The target is a bacterial DUF1090 domain-containing protein.

Target sequence: MLKASGVVLSILSFYSFASLNCSGFSGCERKYCEIEQQIENAQLANNQKKIEGLKVALAEAKSNCSDTKLKQDLADEIKETKDKIAEYNLDLQEAKGSGKDNKVRKYQNKIQEEERKLESLLQELSELG

Starting minibinder sequence: DPPPSPEAVAEVILRALPKFLEAAAKIRQQARRVRARARRTGDTPYARERLARLRRYFRKKTRQFPEQVPSLLALLQ

Predicted starting complex, target first:
């Protein structure tokens, strides 16, 4: 128990101080960086099967990722998020008309959640230029 | 590089699968809401268009996952 606690603390300190920092990357480069960070962590844990799987995932990311594809994926996600907001607004109007206060609160919360997601998607899209 | 072991390919699949299943469940739930509204309101044209858009969105999500898995499996051969 105490040995495991000590090992966990060491691993957490290392993860907090990982040599690879992905916060400065965006788009495909951030995706590569995040996979490389996971490889580093798997190497420290001596987990060969995870290292192999992550190297395959990195190779697939490099062969399949492009900023153009990421922009298109973001545009599709933005469109779907806007559709959800519009539908929750319809549900909200229905709930208000019926006097169902619990449903009004539910749909207000759903709209707020989707609006935060939309803001995040728009920010991510702007970071791709 | 040698082709990855079956265990390594399985690890990649198993890491991706929960996210895909979660997305599929959310899309199914949204489709149920759209149909339920159409039954309550009679607004069938809106429901048809929205379900068509939702189906196209789901198809793209499913294409992204199968495209990655076949490429990874080809590395085993």
């Amino acid at each position: 128990m105490l040995k495991a606690s000590g090992v966990v603390l060491s691993i957490l300190s290392f993860y907090s101080f990982a040599s690879l920092n992905c916060s400065g990357f965006s788009g495909c480069e951030r995706k590569y960086c995040e996979i490389e960070q996971q490889i580093e962590n798997a190497q420290l844990a001596n987990n060969q099967k995870k290292i192999e799987g992550l190297k395959v995932a990195l190779a697939e990311a490099k062969s399949n990722c492009s900023d153009t594809k990421l922009k298109q994926d973001l545009a599709d996600e933005i469109k779907e998020t806007k559709d959800k907001i519009a539908e929750y607004n319809l549900d909200l109007q229905e709930a208000k008309g019926s006097g169902k206060d619990n449903k009004v609160r539910k749909y207000q919360n759903k709209i707020q959640e989707e609006e935060r997601k939309l803001e995040s998607l728009l920010q991510e899209l702007s970071e791709l230029g | 590089d040698p082709p990855p072991s079956p265990e390594a390919v399985a690890e990649v699949i198993l890491r991706a699968l929960p996210k895909f299943l979660e997305a599929a469940a959310k899309i199914r739930q949204q489709a149920r809401r759209v149909r339920a509204r159409a039954r309550r309101t009679g607004d069938t044209p809106y429901a048809r268009e929205r379900l068509a858009r939702l189906r196209r969105y789901f198809r793209k999500k499913t294409r992204q996952f199968p495209e990655q898995v076949p490429s990874l499996l080809a590395l085993l051969q």

All structures and outcomes here come from computed predictions, not from measurements of binding.

## Variant 1

Glu11Asp with Lys60Arg is predicted to be neutral relative to the starting design, our first reference. Binder Glu11, in helix 1, only grazes target Lys50, and the shorter aspartate has no stable partner. In helix 2, Arg60 keeps the lysine's packing and salt bridge with target Asp76. Both substitutions preserve charge, which probably explains the small effect. Neither is kept.

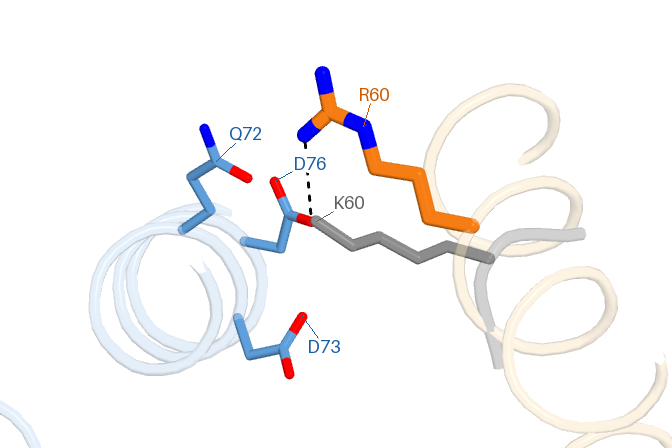
Lys60Arg near target Gln72, Asp73 and Asp76, with the old side chain in gray, the new one in orange and target residues in blue. These views use one predicted model apiece and draw its polar contacts as dashes; the text goes by what most predictions agree on, which may be fewer bonds.

## Variant 2

Arg40Asn with Leu54Arg scores far below the reference. Binder Arg40, in helix 1, forms salt bridges with target Asp91 and Glu94, while Leu54, in helix 2, only brushes target Glu80. The variant cannot be placed reliably, so its contacts are unknown. A short, neutral asparagine cannot replace those salt bridges, but either substitution could be responsible.

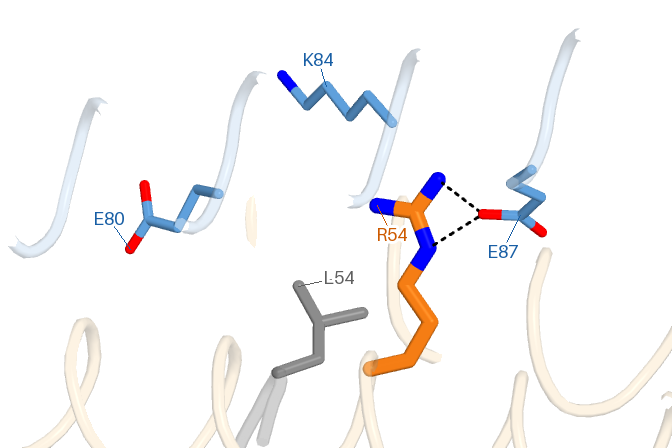
Leu54Arg with target Glu80, Lys84 and Glu87.

## Variant 3

Arg15Met with Arg50Ser is predicted to diminish binding. In the reference, Arg15 of helix 1 hydrogen-bonds to target Gln38 but lies near the like charge of target Lys50. Arg50 of helix 2 pairs with target Glu80, Asp83 and Glu87. Removing a positive charge from that acidic cluster is a plausible cost, though there is no dependable model of the new complex to check.

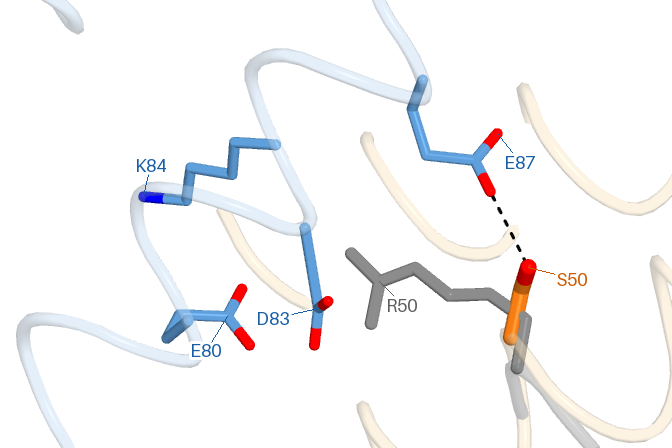
Arg50Ser beside target Glu80, Asp83, Lys84 and Glu87.

## Variant 4

With Leu54Arg and Leu72Arg, the modelled interaction gets weaker. Binder Leu54 is peripheral, whereas Leu72, late in helix 2, rests against target Val56 and Glu60. A charged group may be a poor substitute for leucine beside a nonpolar valine. The variant's placement is uncertain, however, and Leu54Arg, shared with variant 2, may also contribute.

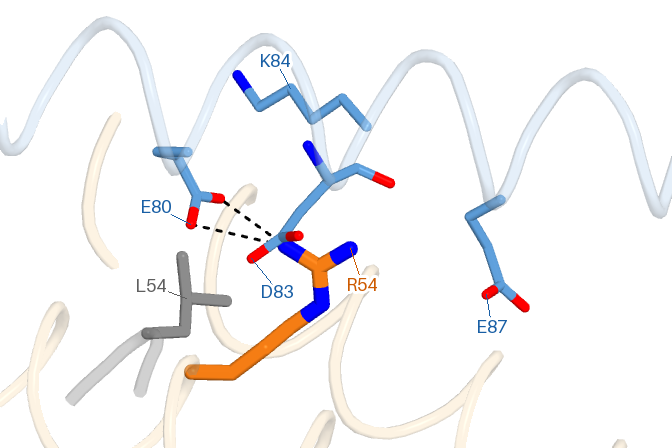
Leu54Arg with target Glu80, Asp83, Lys84 and Glu87.

## Variant 5

Arg53Leu with Gln64Glu is predicted to be highly deleterious. Both positions lie in helix 2, where Arg53 forms a salt bridge with target Asp83 and Gln64 hydrogen-bonds to target Asp73. No trustworthy arrangement emerges for the variant. The pair removes a positive charge and adds a negative one opposite an acidic surface, which suggests an electrostatic mismatch.

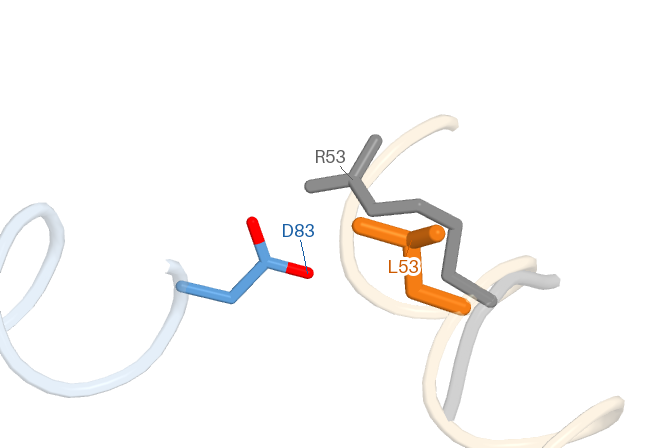
Arg53Leu near target Asp83, with the variant superimposed on the reference pose.

## Variant 6

Ala8Asn with Glu67Asp scores below the reference. Binder Ala8, early in helix 1, sits against target Glu52, while the larger asparagine meets target Val56 instead. In helix 2, Asp67 loses the glutamate's faint contact with target Lys69. Binder Ser5, Val12 and Leu72 also lose their contacts with target Glu52, Gly53 and Val56, respectively, hinting that extra bulk at position 8 disturbs a close fit.

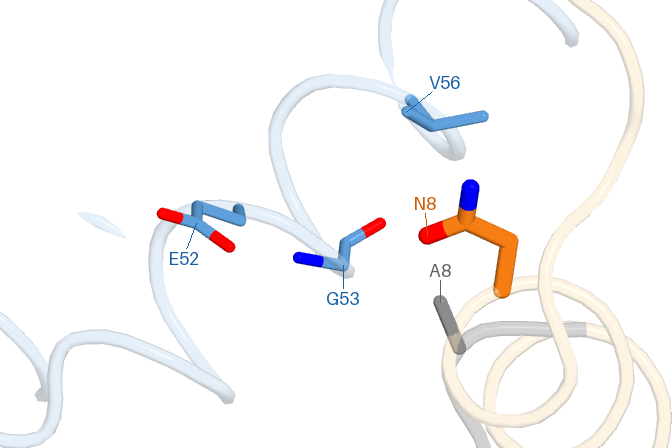
Ala8Asn with target Glu52, Gly53 and Val56, the old binder being overlaid on the new pose.

## Variant 7

Ser5Arg with Arg40Lys is predicted to be harmful. In the binder's opening loop, Ser5 hydrogen-bonds to target Glu52, but arginine finds no lasting partner. Lys40 retains the salt bridge to target Glu94 and loses the one to Asp91. The binder also shifts: Ala8 and Val12 lose packing, and Arg53 approaches the positive target Lys79. Adding positive charge does not appear sufficient without suitable geometry.

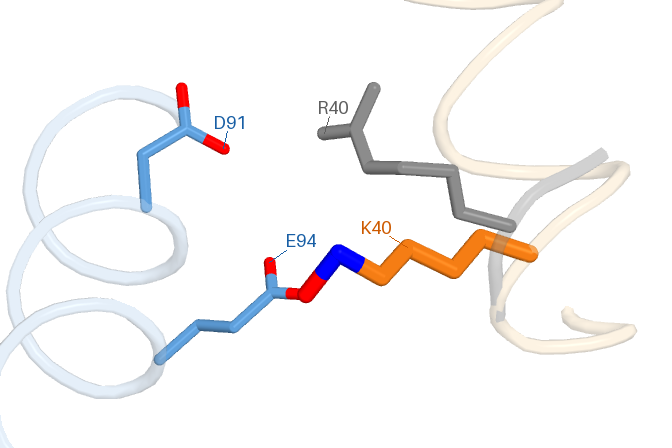
Arg40Lys opposite target Asp91 and Glu94.

## Variant 8

Pro4Val with Arg50Tyr is predicted to diminish binding sharply. Pro4, in the binder's opening loop, normally lies against target Val56, and Arg50 faces the acidic cluster around target Asp83. The new contacts cannot be assigned with confidence. Tyrosine offers bulk without charge and probably suits that cluster poorly, although losing proline's rigidity could matter too.

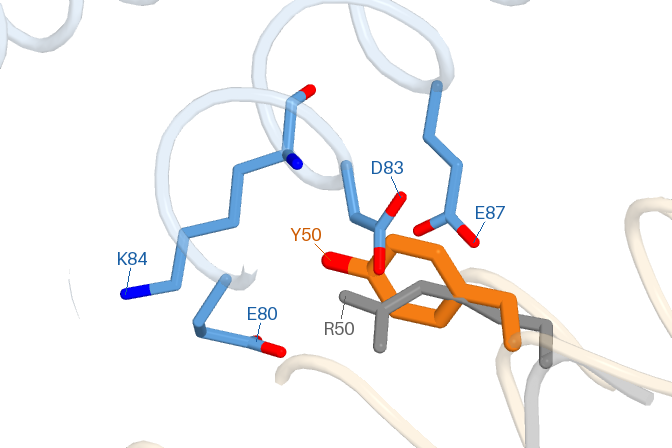
Arg50Tyr overlaid on the reference pose, with target Glu80, Asp83, Lys84 and Glu87.

## Variant 9

Arg53Ser with Lys60Arg is predicted to be harmless. Binder position 53 trades its salt bridge with target Asp83 for a hydrogen bond to target Lys79, while Arg60 maintains the link to target Asp76. Binder Leu72 slips off target Val56. The Arg53 salt bridge thus seems replaceable in this setting, which casts some suspicion on Gln64Glu in variant 5. The reference stays unchanged.

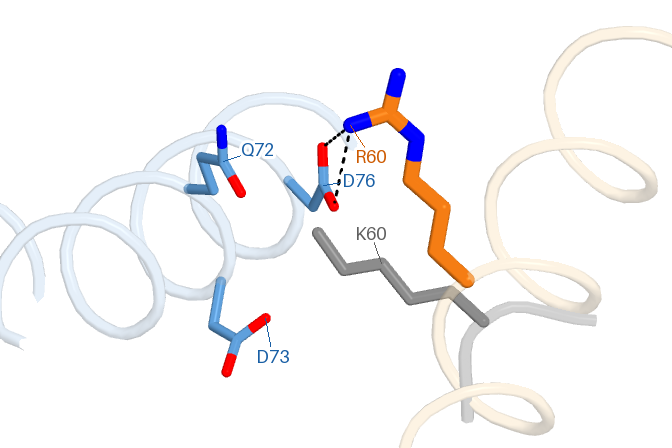
Lys60Arg beside target Gln72, Asp73 and Asp76.

## Variant 10

Lys60Arg with Leu75Ile scores about level with the reference and is not adopted. Arg60 again reproduces the lysine's contacts with target Asp76. Near the end of helix 2, Leu75 only skims target Glu60, and isoleucine makes no persistent contact, so there is probably little to lose. Binder Leu72 again leaves target Val56 without an evident net cost.

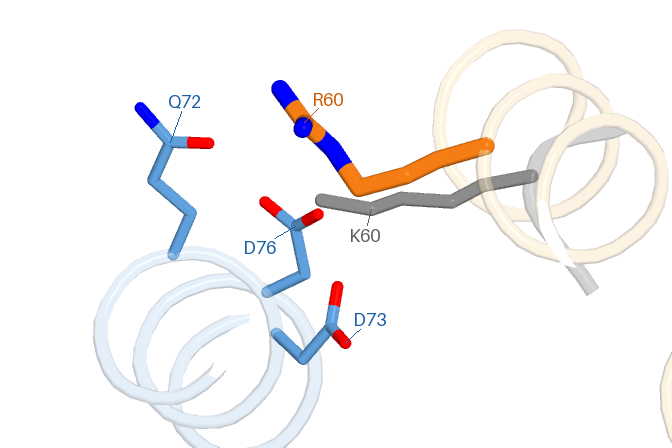
Lys60Arg and the nearby target residues Gln72, Asp73 and Asp76.

## Variant 11

With Arg50Tyr and Leu54Tyr, the modelled interaction gets much weaker. Large, neutral rings on neighboring turns of helix 2 replace an arginine that engages target Glu80, Asp83 and Glu87 and a leucine that hardly reaches Glu80. The resulting pose is unreliable. Every variant replacing Arg50 has fared poorly, suggesting that it matters, though none changes it alone.

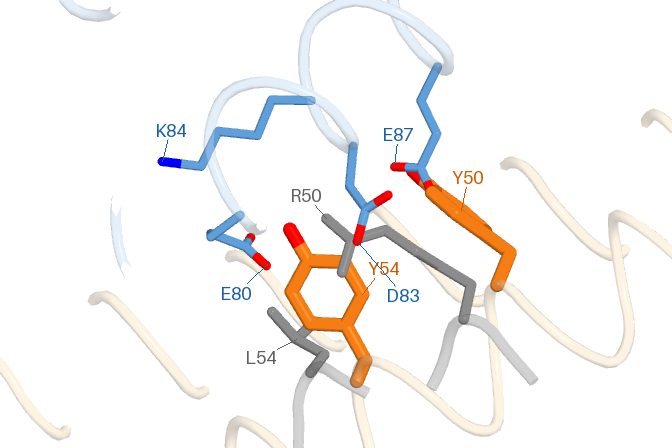
Arg50Tyr and Leu54Tyr superimposed on the reference pose, with target Glu80, Asp83, Lys84 and Glu87.

## Variant 12

Arg53Gln with Lys60Gln is predicted to be very harmful. The original binder residues form salt bridges with target Asp83 and Asp76, respectively, and the variant has no well-defined placement. Glutamine can donate hydrogen bonds but carries no charge. Since variant 9 tolerates a neutral residue at position 53, the likelier cause is losing the charge at 60, or both charges together.

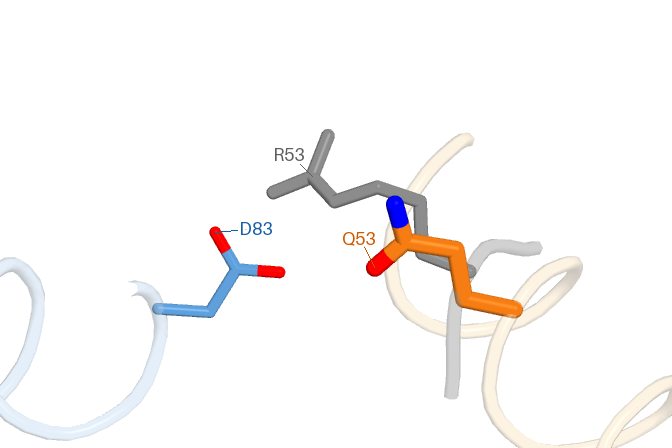
Arg53Gln near target Asp83, with the variant mapped onto the reference pose.

## Variant 13

Pro4Gln with Arg37His scores far below the reference. Binder Arg37, in helix 1, lies against target Leu90 and forms salt bridges with target Asp91 and Glu94. Histidine is shorter and mostly uncharged, so it is unlikely to do both jobs. The new complex is too uncertain to interpret, and losing Pro4's packing against target Val56 may add to the cost.

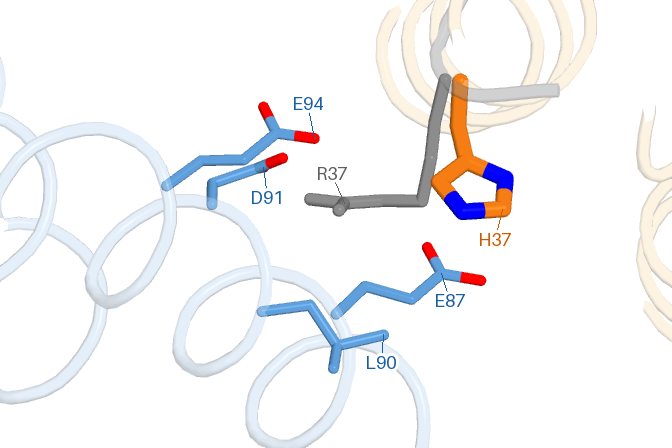
Arg37His overlaid on the reference pose, with target Glu87, Leu90, Asp91 and Glu94.

## Variant 14

Pro18Gly with Tyr57Gln is predicted to boost binding. Neither residue at binder position 18 has a steady target contact. In helix 2, Gln57 keeps the tyrosine's packing against target Glu80 but gives up its hydrogen bond and packing with Glu77. Farther along, binder Ser71 gains a hydrogen bond to target Asn64 and Leu75 settles against target Ala59. Binder Arg15 moves clear of target Lys50, while Val12 loses target Gly53 and Arg50 its salt bridge to target Glu80.

These mixed changes do not clearly explain the gain; removing a proline from helix 1 may let the binder seat differently. Both substitutions enter the new reference.

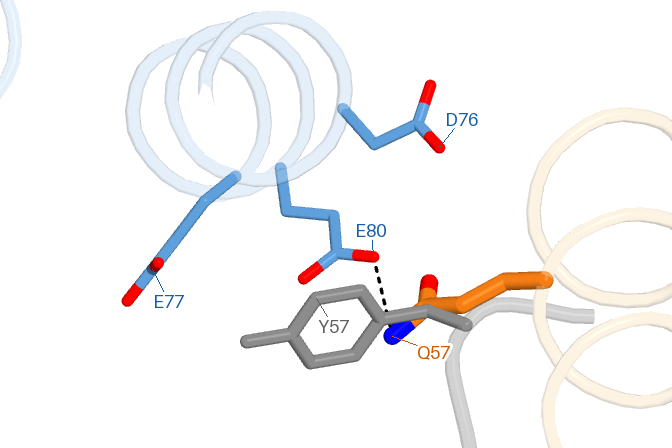
Tyr57Gln with target Asp76, Glu77 and Glu80.

## Variant 15

With Gln64Lys and Pro70Ala, the modelled interaction gets stronger. In the current reference, Gln64 only grazes target Lys69 and Asp73, whereas lysine forms a salt bridge with Asp73. A preference for positive charge here would also fit variant 5. Position 70 has no stable target contact before or after, but alanine may favor a more regular helix 2. Binder Val9 and Val12 gain packing against target Val56 and Gly53, and binder Glu11 pairs with target Lys49. This variant becomes the reference, with the credit unresolved between its substitutions.

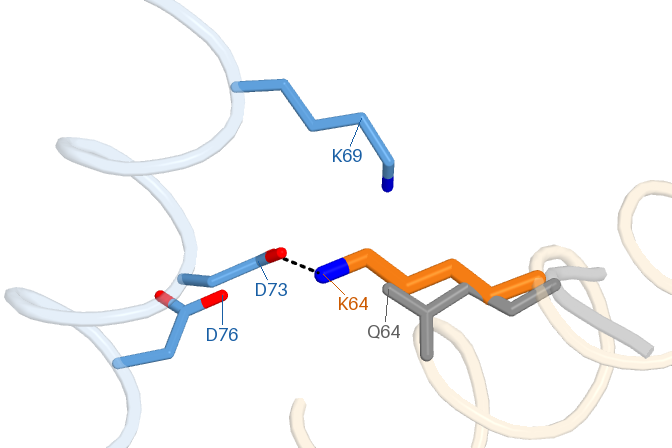
Gln64Lys among target Lys69, Asp73 and Asp76.

## Variant 16

Glu11Lys with Arg53Val is predicted to be deleterious. At binder position 11, a salt bridge with target Lys49 gives way to neighboring positive charges. Val53 scarcely reaches target Asp83, losing the arginine's packing and salt bridge. Either change could account for the decline, which occurs despite a new hydrogen bond from binder Arg37 to the backbone of target Glu87.

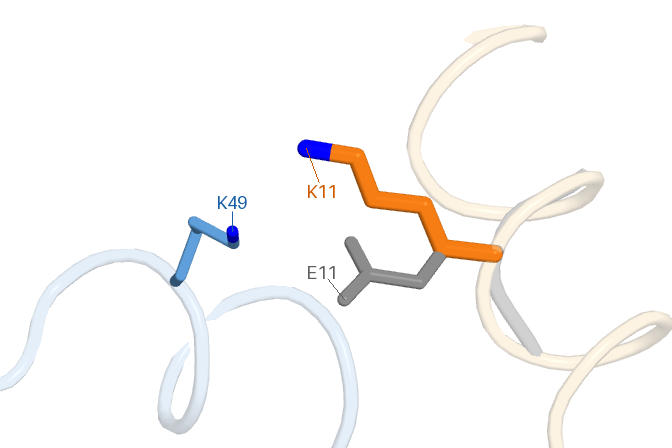
Glu11Lys next to target Lys49.

## Variant 17

Lys26Asp with Lys60Arg is predicted to be beneficial. Lys26, in helix 1, has no regular partner, but aspartate forms a salt bridge with target Lys84, against which binder Gln30 now packs. Arg60 keeps its contacts with target Asp76 and adds a salt bridge to Glu80. Earlier variants containing Lys60Arg are neutral, which points toward Asp26, but they lack that Glu80 bridge, so both substitutions may help. Both are carried into the reference.

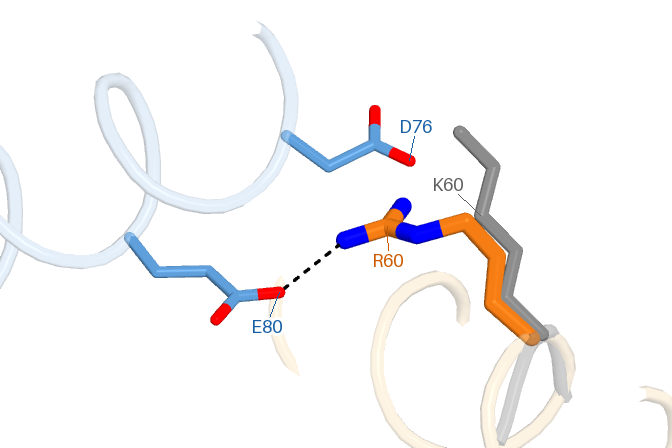
Lys60Arg with target Asp76 and Glu80.

## Variant 18

Arg33Phe with Gln57Lys scores far below the reference. In helix 1, Arg33 forms a salt bridge with target Asp91, whereas phenylalanine finds no consistent contact. Lys57 keeps the packing against target Glu80 and adds a salt bridge to it. Meanwhile, binder Asp26 comes near that same negative residue, Arg37 loses its bridge to target Glu87, and binder Arg53 and Arg60 lose packing. The new ion pair seems outweighed by these disruptions, which either substitution could cause.

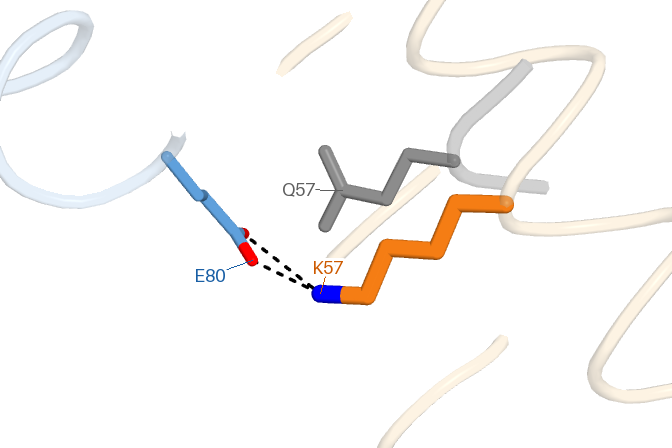
Gln57Lys beside target Glu80.

## The resulting design

The best design is variant 17, which scores far above the start and has a confidently predicted interface. It carries Pro18Gly, Lys26Asp, Tyr57Gln, Lys60Arg, Gln64Lys and Pro70Ala.

Final sequence: DPPPSPEAVAEVILRALGKFLEAAADIRQQARRVRARARRTGDTPYARERLARLRRQFRRKTRKFPEQVASLLALLQ

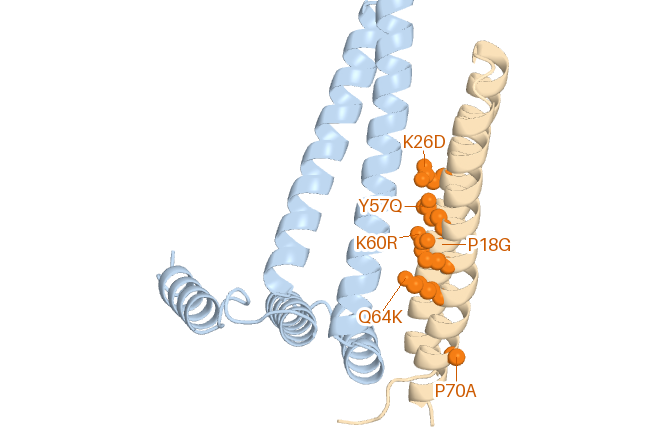
The final complex, with the target in pale blue, the binder in pale orange and side chains that differ from the start as orange spheres.

## What the target wants

The predictions favor long, positive side chains along the target's acidic helical face. Binder Arg33, Arg37 and Arg40 together cover target Glu87, Asp91 and Glu94, with binder Tyr46 against Glu87 and Leu90. In helix 2, Arg50 and Arg53 meet target Asp83, Arg60 spans target Asp76 and Glu80, and Lys64 pairs with target Asp73. Position 53 tolerates serine in one combination.

Where the target presents Lys49 and Lys84, the favored binder residues are acidic: Glu11 and Asp26. From target Glu52 to Glu60, the models favor compact or nonpolar residues, namely binder Pro4, Ala8, Val9, Val12, Leu72 and Leu75, with Ser5 and Ser71 supplying hydrogen bonds. Replacing the binder's helical prolines at 18 and 70 also accompanies predicted gains.

Because the substitutions come in pairs, rules for single positions remain inferences. With that limit, the predictions argue against removing positive charge at binder positions 33, 37, 40, 50 or 60, placing like charges opposite the target at 11 or 64, and introducing larger polar side chains at 8 or 72.